The binder covered a mostly helical patch on a helix-turn-helix domain-containing protein from Streptococcus, a surface where leucines and a tryptophan lie among charged and polar side chains. All structures and binding outcomes here were predicted by computer, and none was measured.

Target: MQDNYTTKGKHLTIDSRRLIERWKKGKSNREIASLLGKDPQTIYTEIKRGTVRKCLGKGRFKEVYSADYAQQSYENNRKRSVKKSRL

Starting design, a 91-residue minibinder: GPLSPREREIERFRARLNALVDRFDDLIDEYDAASERGDRAALARILRRAERLRDELRDLARRARPYSPYLYRRAVRYERFVIFLIRAIRD

Backbone model:
Amino acid sequence: MQDNYTTKGKHLTIDSRRLIERWKKGKSNREIASLLGKDPQTIYTEIKRGTVRKCLGKGRFKEVYSADYAQQSYENNRKRSVKKSRL
Amino acid sequence: GPLSPREREIERFRARLNALVDRFDDLIDEYDAASERGDRAALARILRRAERLRDELRDLARRARPYSPYLYRRAVRYERFVIFLIRAIRD
Repeated sequence: MQDNYTTKGKHLTIDSRRLIERWKKGKSNREIASLLGKDPQTIYTEIKRGTVRKCLGKGRFKEVYSADYAQQSYENNRKRSVKKSRL
Repeated sequence: GPLSPREREIERFRARLNALVDRFDDLIDEYDAASERGDRAALARILRRAERLRDELRDLARRARPYSPYLYRRAVRYERFVIFLIRAIRD
């Protein structure tokens, strides 16, 4: 019970990341943070982590937040931290 | 082979949870529209629907817990998202 409330800071779940993915098109970082019970800086940092460049063709690119990419990036960073500490 | 009775219950809980999540998405869209136009009567109706959705998620979490810790935790997470929506409406 207590641990769920302590995740308001930095830890995000895949459910939260899917909501960010839906909402990023039309909501500010502050609005998203309020609806998720997080600080706006946490949302800003998450969006930077999970934003990828998608090629639209003809040399054009669009930055898109991807919940799956953000989750994978988070999990990959955790694996590297654990592996480094074991060396 | 076919789903066991326990697996069928888990699928019922999952389907119910997905439906409640869709209702949450709808409430967010309606809240945005009502808030943007300053429609206080619509916000009051959205608030009551959010309170009902919170209670349904709480009940689902309780019923799903013996079957799936995953569905339990997910239902609790969405209950909290709805609580934050309720706070945003009241603010």

Each trial made one or more swaps in the binder and was compared with the parent, the best design up to that point.

## Trial 1: position 77

Arg77Ile replaced a charge on helix 3 with a branched hydrocarbon. The starting design had no reliable pose, so the arginine had no known partner. The variant ranked about level and was set aside. Ile77 lay against target Tyr5 and Thr7, apparently to little benefit.

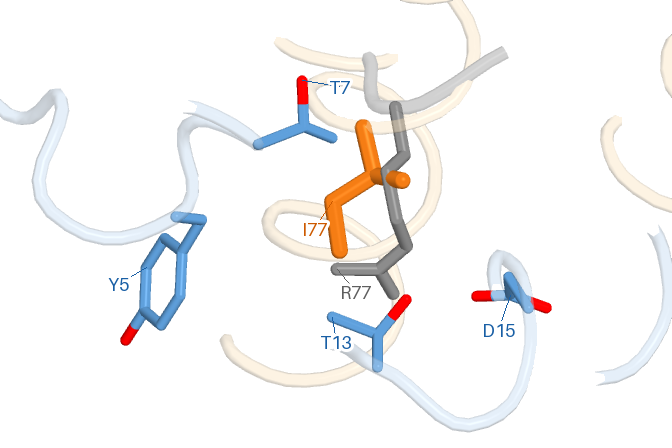
Arg77Ile near target Tyr5, Thr7, Thr13 and Asp15, with the old side chain gray, the new one orange and target residues blue. In every panel, a dashed line is a polar contact in that particular model; some don't hold up in repeat predictions, and the text doesn't count them.

## Trial 2: position 84

Phe84Asn put a small amide on helix 3, again with no dependable pose to show what the old residue touched. The swap was computed to be favorable and was kept. Asn84 rested on target Leu35 and hydrogen-bonded to its backbone. Phenylalanine's ring cannot form that bond, which may have helped fix the binder in place.

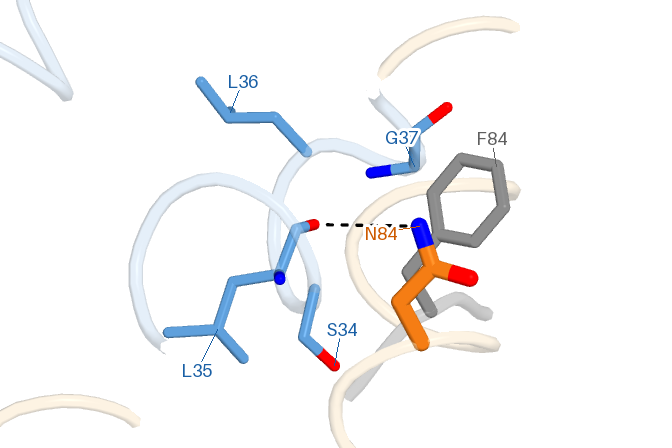
Phe84Asn beside target Ser34, Leu35, Leu36 and Gly37.

## Trial 3: positions 29, 32 and 70

Asp29Leu and Asp32Gly removed helix 1 acids that formed salt bridges with target Arg22 and Lys27, respectively. Tyr70Phe altered a helix 3 residue with no stable target contact. Together they ranked far worse, and the parent stayed. No reliable pose remained. Lost charge pairing or a helix loosened by glycine could be responsible, but no swap was tested alone.

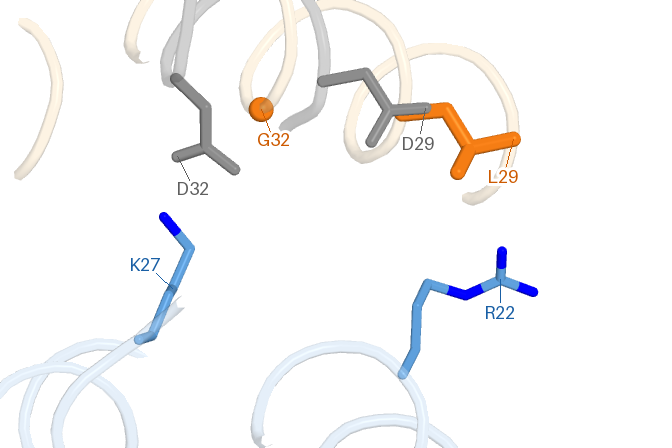
Asp29Leu and Asp32Gly with target Arg22 and Lys27.

## Trial 4: position 24

Phe24Tyr added a hydroxyl to a helix 1 ring that lay against target Leu19 and Trp23. The variant underperformed badly in silico and was dropped. The model could no longer place it with confidence, suggesting that this nonpolar spot fitted phenylalanine closely and had no room or partner for a hydroxyl.

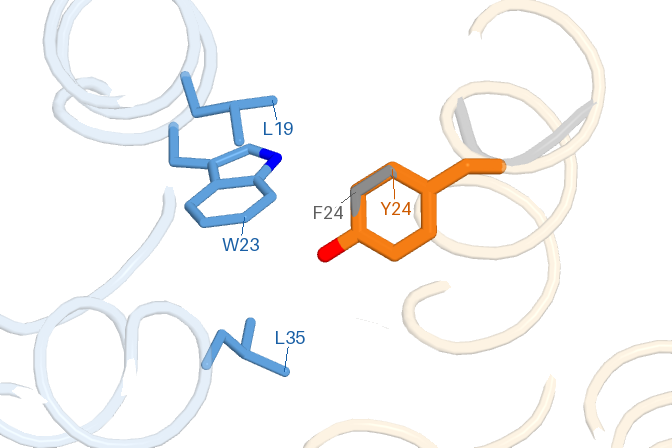
Phe24Tyr, laid onto the parent's pose, with target Leu19, Trp23 and Leu35.

## Trial 5: position 25

Asp25Ile replaced a helix 1 acid that both touched target Arg22 and formed a salt bridge with it. This design ranked far better and became the parent. Ile25 still leaned on Arg22, without the charge pair. The contacts alone did not explain so large a gain, though isoleucine may suit arginine's hydrocarbon stem and is generally more at home in a helix than aspartate.

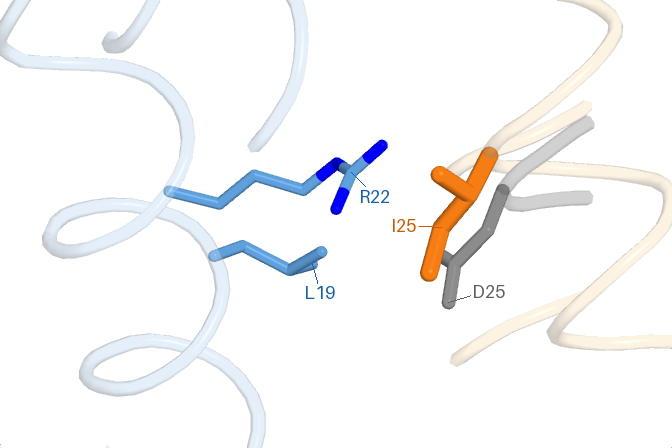
Asp25Ile next to target Leu19 and Arg22.

## Trial 6: position 88

Ala88Leu lengthened a helix 3 side chain that had no lasting contact with the target. It outperformed the parent in silico and was carried forward. Leu88 reached target Ser34 and Leu35, probably covering surface that alanine was too short to meet. Binder Arg77 also gained contact with target Tyr5.

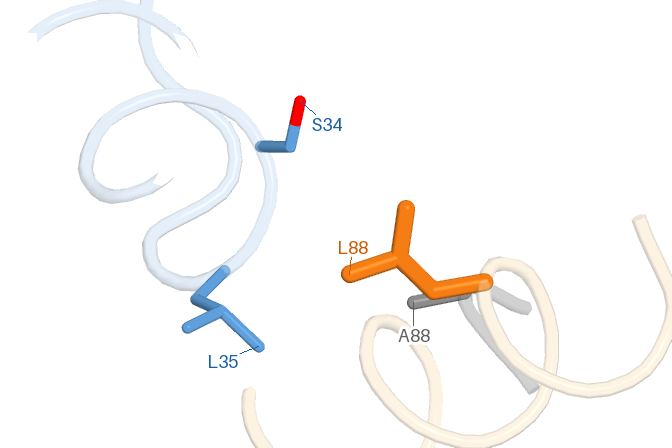
Ala88Leu beside target Ser34 and Leu35.

## Trial 7: position 9

Glu9Met removed a helix 1 charge that had no regular partner on the target. The swap was computed to be neutral and was not kept. Met9 also stayed clear of the target, which likely explained the indifference.

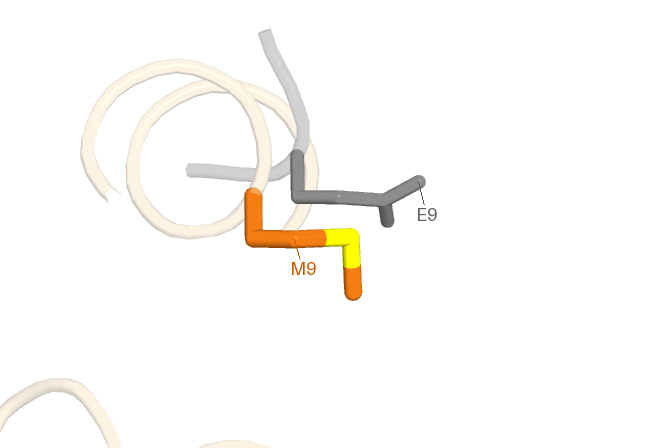
Glu9Met, with no target residue close enough to draw.

## Trial 8: position 24

Phe24Leu exchanged the ring lying on target Leu19 and Trp23 for a smaller nonpolar side chain. The result was computed to be strongly unfavorable, so Phe24 stayed. Leu24 held no consistent contact, while binder Tyr78 picked up target Leu19 and binder Phe81 picked up target Ser16, hinting at a shifted pose. Taken with the tyrosine result, this suggested that the site needed phenylalanine's shape as well as its hydrophobicity.

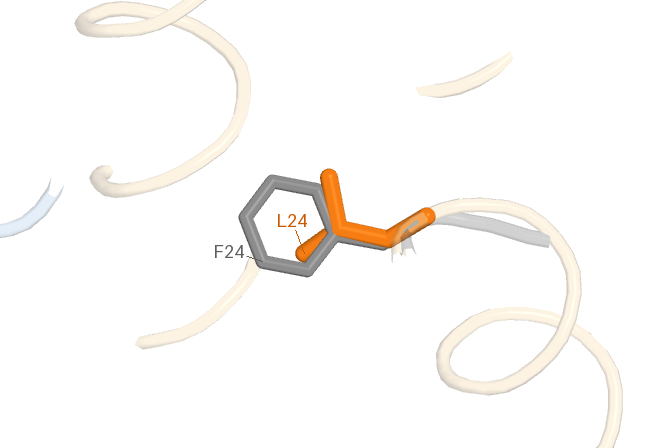
Phe24Leu, with the parent laid onto the new pose and no target residue close enough to draw.

## Trial 9: position 74

Arg74Trp placed a large ring on helix 3, where arginine had formed a salt bridge with target Asp15. It ranked much worse and was discarded. The complex lost any well-defined pose, perhaps because a rigid, uncharged ring fitted poorly where a flexible cation had met the acid.

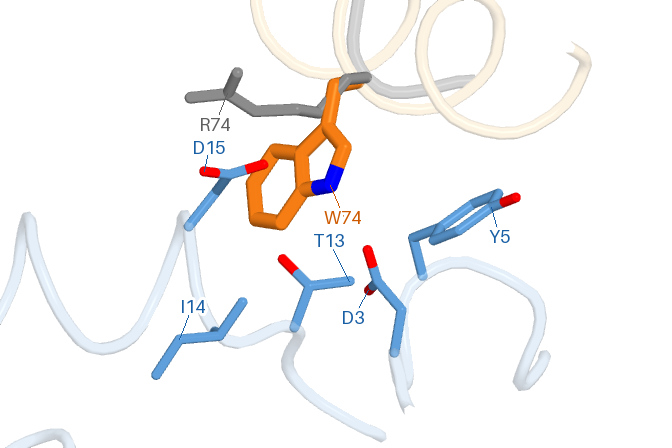
Arg74Trp, laid onto the parent's pose, near target Asp3, Tyr5, Thr13, Ile14 and Asp15.

## Trial 10: positions 28, 59 and 81

Ile28Val trimmed a helix 1 residue touching target Trp23 and Leu35, and Asp59Glu lengthened a helix 2 acid with no stable target contact. Phe81Trp enlarged a helix 3 ring resting on target Leu19 and Leu36. The combination ranked better, and all three swaps were kept.

Val28 retained both partners, and Glu59 still had none. Trp81 held both leucines, added target Asp15 and Ser16, and hydrogen-bonded to the Leu36 backbone. Binder Ile25 gained target Leu19, while binder Arg73 and Arg77 left target Tyr5. Tryptophan's wider ring and NH donor offered a plausible explanation, but their effect was never isolated.

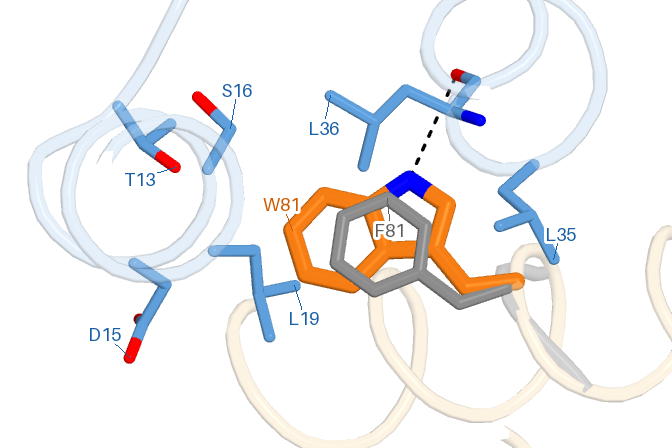
Phe81Trp among target Thr13, Asp15, Ser16, Leu19, Leu35 and Leu36.

## Trial 11: position 21

Val21Met extended a helix 1 residue that made no steady contact with the target. The ranking barely moved, and the parent was retained. Met21 reached target Leu19, but binder Phe24 lost that leucine and binder Arg74 lost its salt bridge to target Asp15. The gain and losses may have cancelled.

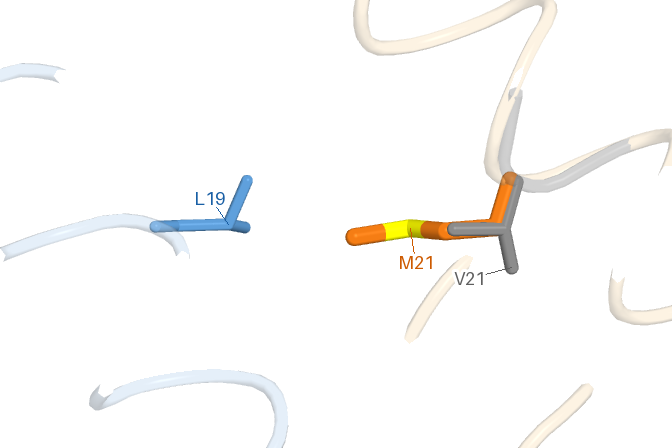
Val21Met near target Leu19, with the parent laid onto the new pose.

## Trial 12: positions 57, 76 and 80

Leu57Ser on helix 2 came with Val76Lys and Arg80Lys on helix 3, all at positions without a persistent target contact. In silico the variant performed about as well as the parent and was not adopted. None of the new residues engaged the target either, probably leaving the interface much as it was.

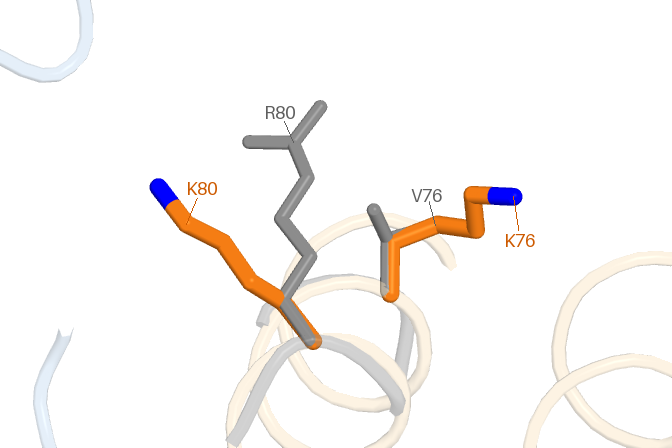
Arg80Lys and Val76Lys, with the parent laid onto the new pose and no target residue close enough to draw.

## Trial 13: position 80

Arg80Lys alone exchanged one positive side chain for another at a helix 3 site with no regular target partner. It ranked alongside the parent, which stayed. Lys80 found no partner either, so little seemed to depend on which base sat here.

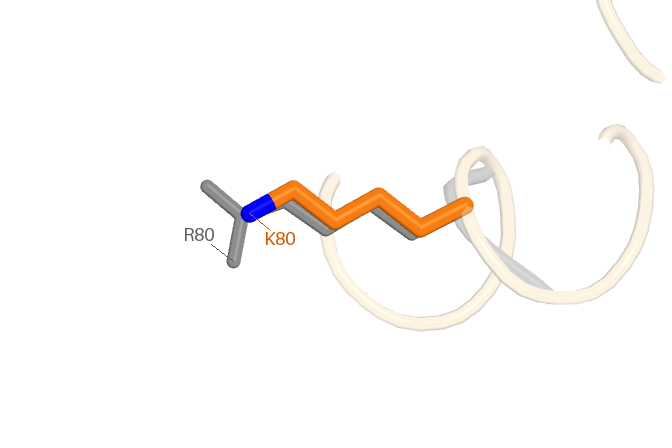
Arg80Lys, with no target residue close enough to draw.

## Trial 14: position 78

Tyr78Leu removed a helix 3 ring that lay against target Asp15 and hydrogen-bonded to it. The variant underperformed in silico and was rejected. Leu78 had no lasting contact, although binder Arg73 and Arg77 regained target Tyr5. Leucine probably lacked the reach and flat face to cover Asp15.

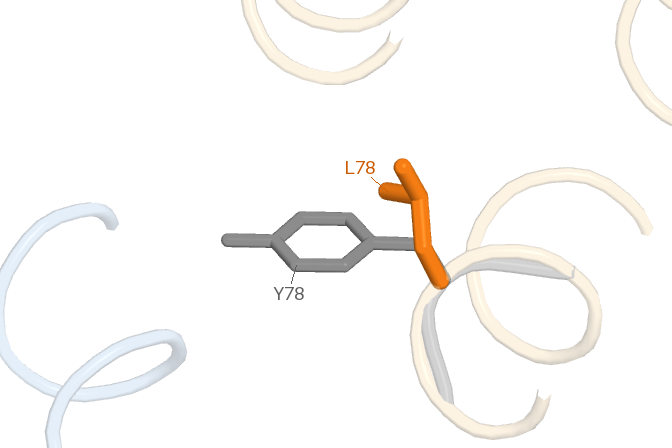
Tyr78Leu, with the parent laid onto the new pose and no target residue close enough to draw.

## Trial 15: positions 17, 21 and 77

Leu17Phe and Val21Met enlarged helix 1 residues that had no stable target contacts. Arg77Asn shortened a helix 3 residue that touched target Thr13 and formed a salt bridge with target Asp15. The set was computed to be roughly neutral and was left behind.

Phe17 and Met21 did not engage the target, and Asn77 only grazed Thr13. Binder Ile25 lost target Leu19, and binder Tyr78 and Trp81 lost their hydrogen bonds. The contacts did not explain why these losses cost so little.

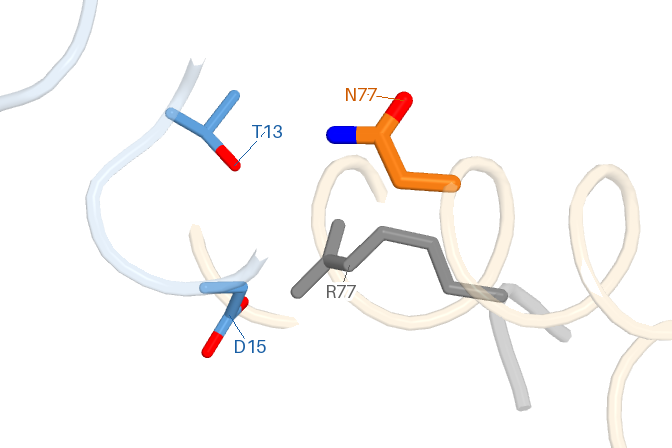
Arg77Asn beside target Thr13 and Asp15.

## Trial 16: position 84

Asn84Ser shortened the helix 3 residue that touched target Leu35 and hydrogen-bonded to its backbone. This variant ranked worse, so asparagine remained. Ser84 kept the packing but lost the bond, probably for lack of reach. Both serine and phenylalanine thus pointed to the value of a well-placed donor here.

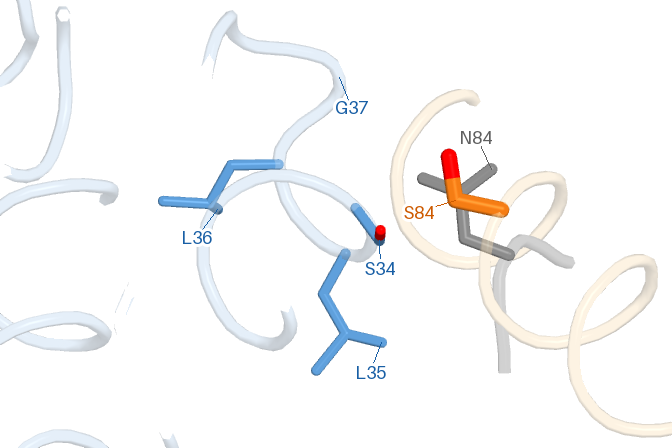
Asn84Ser beside target Ser34, Leu35, Leu36 and Gly37.

## Trial 17: position 78

Tyr78Phe removed just the hydroxyl from the ring that contacted target Asp15 and hydrogen-bonded to it. The swap made no clear difference to the ranking and was not taken up. Phe78 still lay against Asp15 without the bond. Set beside the leucine result, this implied that the ring mattered more than its hydroxyl.

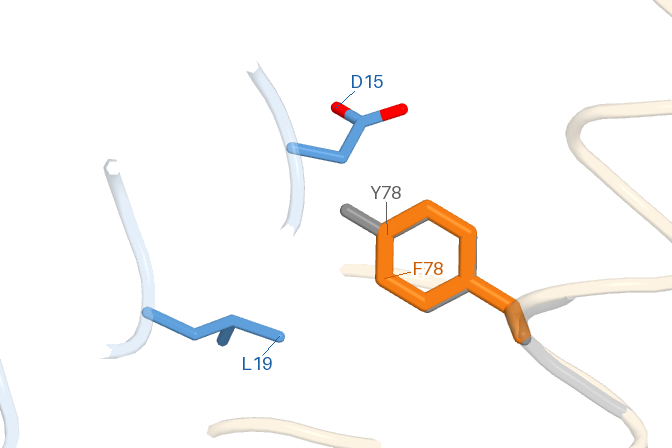
Tyr78Phe near target Asp15 and Leu19, with the parent laid onto the new pose.

## The resulting design

The best design came from trial 10 and carried Asp25Ile, Ile28Val, Asp59Glu, Phe81Trp, Phe84Asn and Ala88Leu. It ranked far better than the start, with a confidently predicted interface formed by helices 1 and 3.

Final sequence: GPLSPREREIERFRARLNALVDRFIDLVDEYDAASERGDRAALARILRRAERLRDELRELARRARPYSPYLYRRAVRYERWVINLIRLIRD

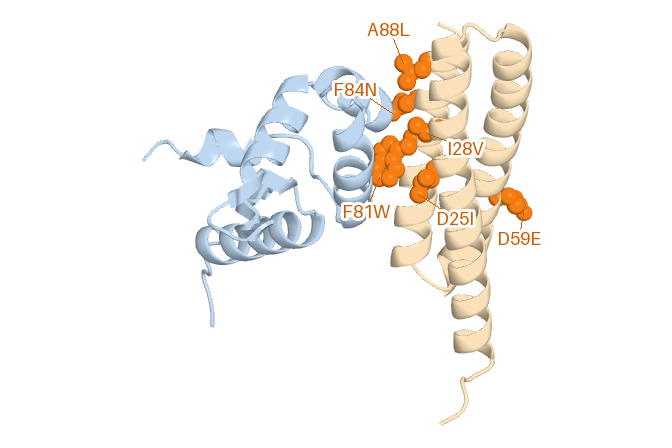
The final complex, with the target pale blue, the binder pale orange and side chains that differ from the start as orange spheres.

## What the predictions favored

The predictions favored nonpolar cover over target Leu19, Trp23, Leu35 and Leu36. On binder helix 1, that meant phenylalanine at 24, isoleucine rather than aspartate at 25, and a branched side chain at 28. On helix 3, Leu85 and Leu88 covered target Leu35, and Trp81 spanned both Leu19 and Leu36, though its benefit was seen only alongside other swaps.

Around this core, the favored polar contacts were an asparagine at binder position 84 bonding to the target's Leu35 backbone, and binder Arg74 facing target Asp15. An aromatic ring at binder position 78, tyrosine or phenylalanine, also suited Asp15. Binder Arg77 paired with the same acid but appeared replaceable, and binder Asp32 paired with target Lys27.

The changes to avoid were tyrosine or leucine at binder position 24, tryptophan at 74, leucine at 78, serine or phenylalanine at 84, and the combination of Asp29Leu, Asp32Gly and Tyr70Phe. Swaps that stayed out of contact with the target offered no clear gain in predicted binding on their own.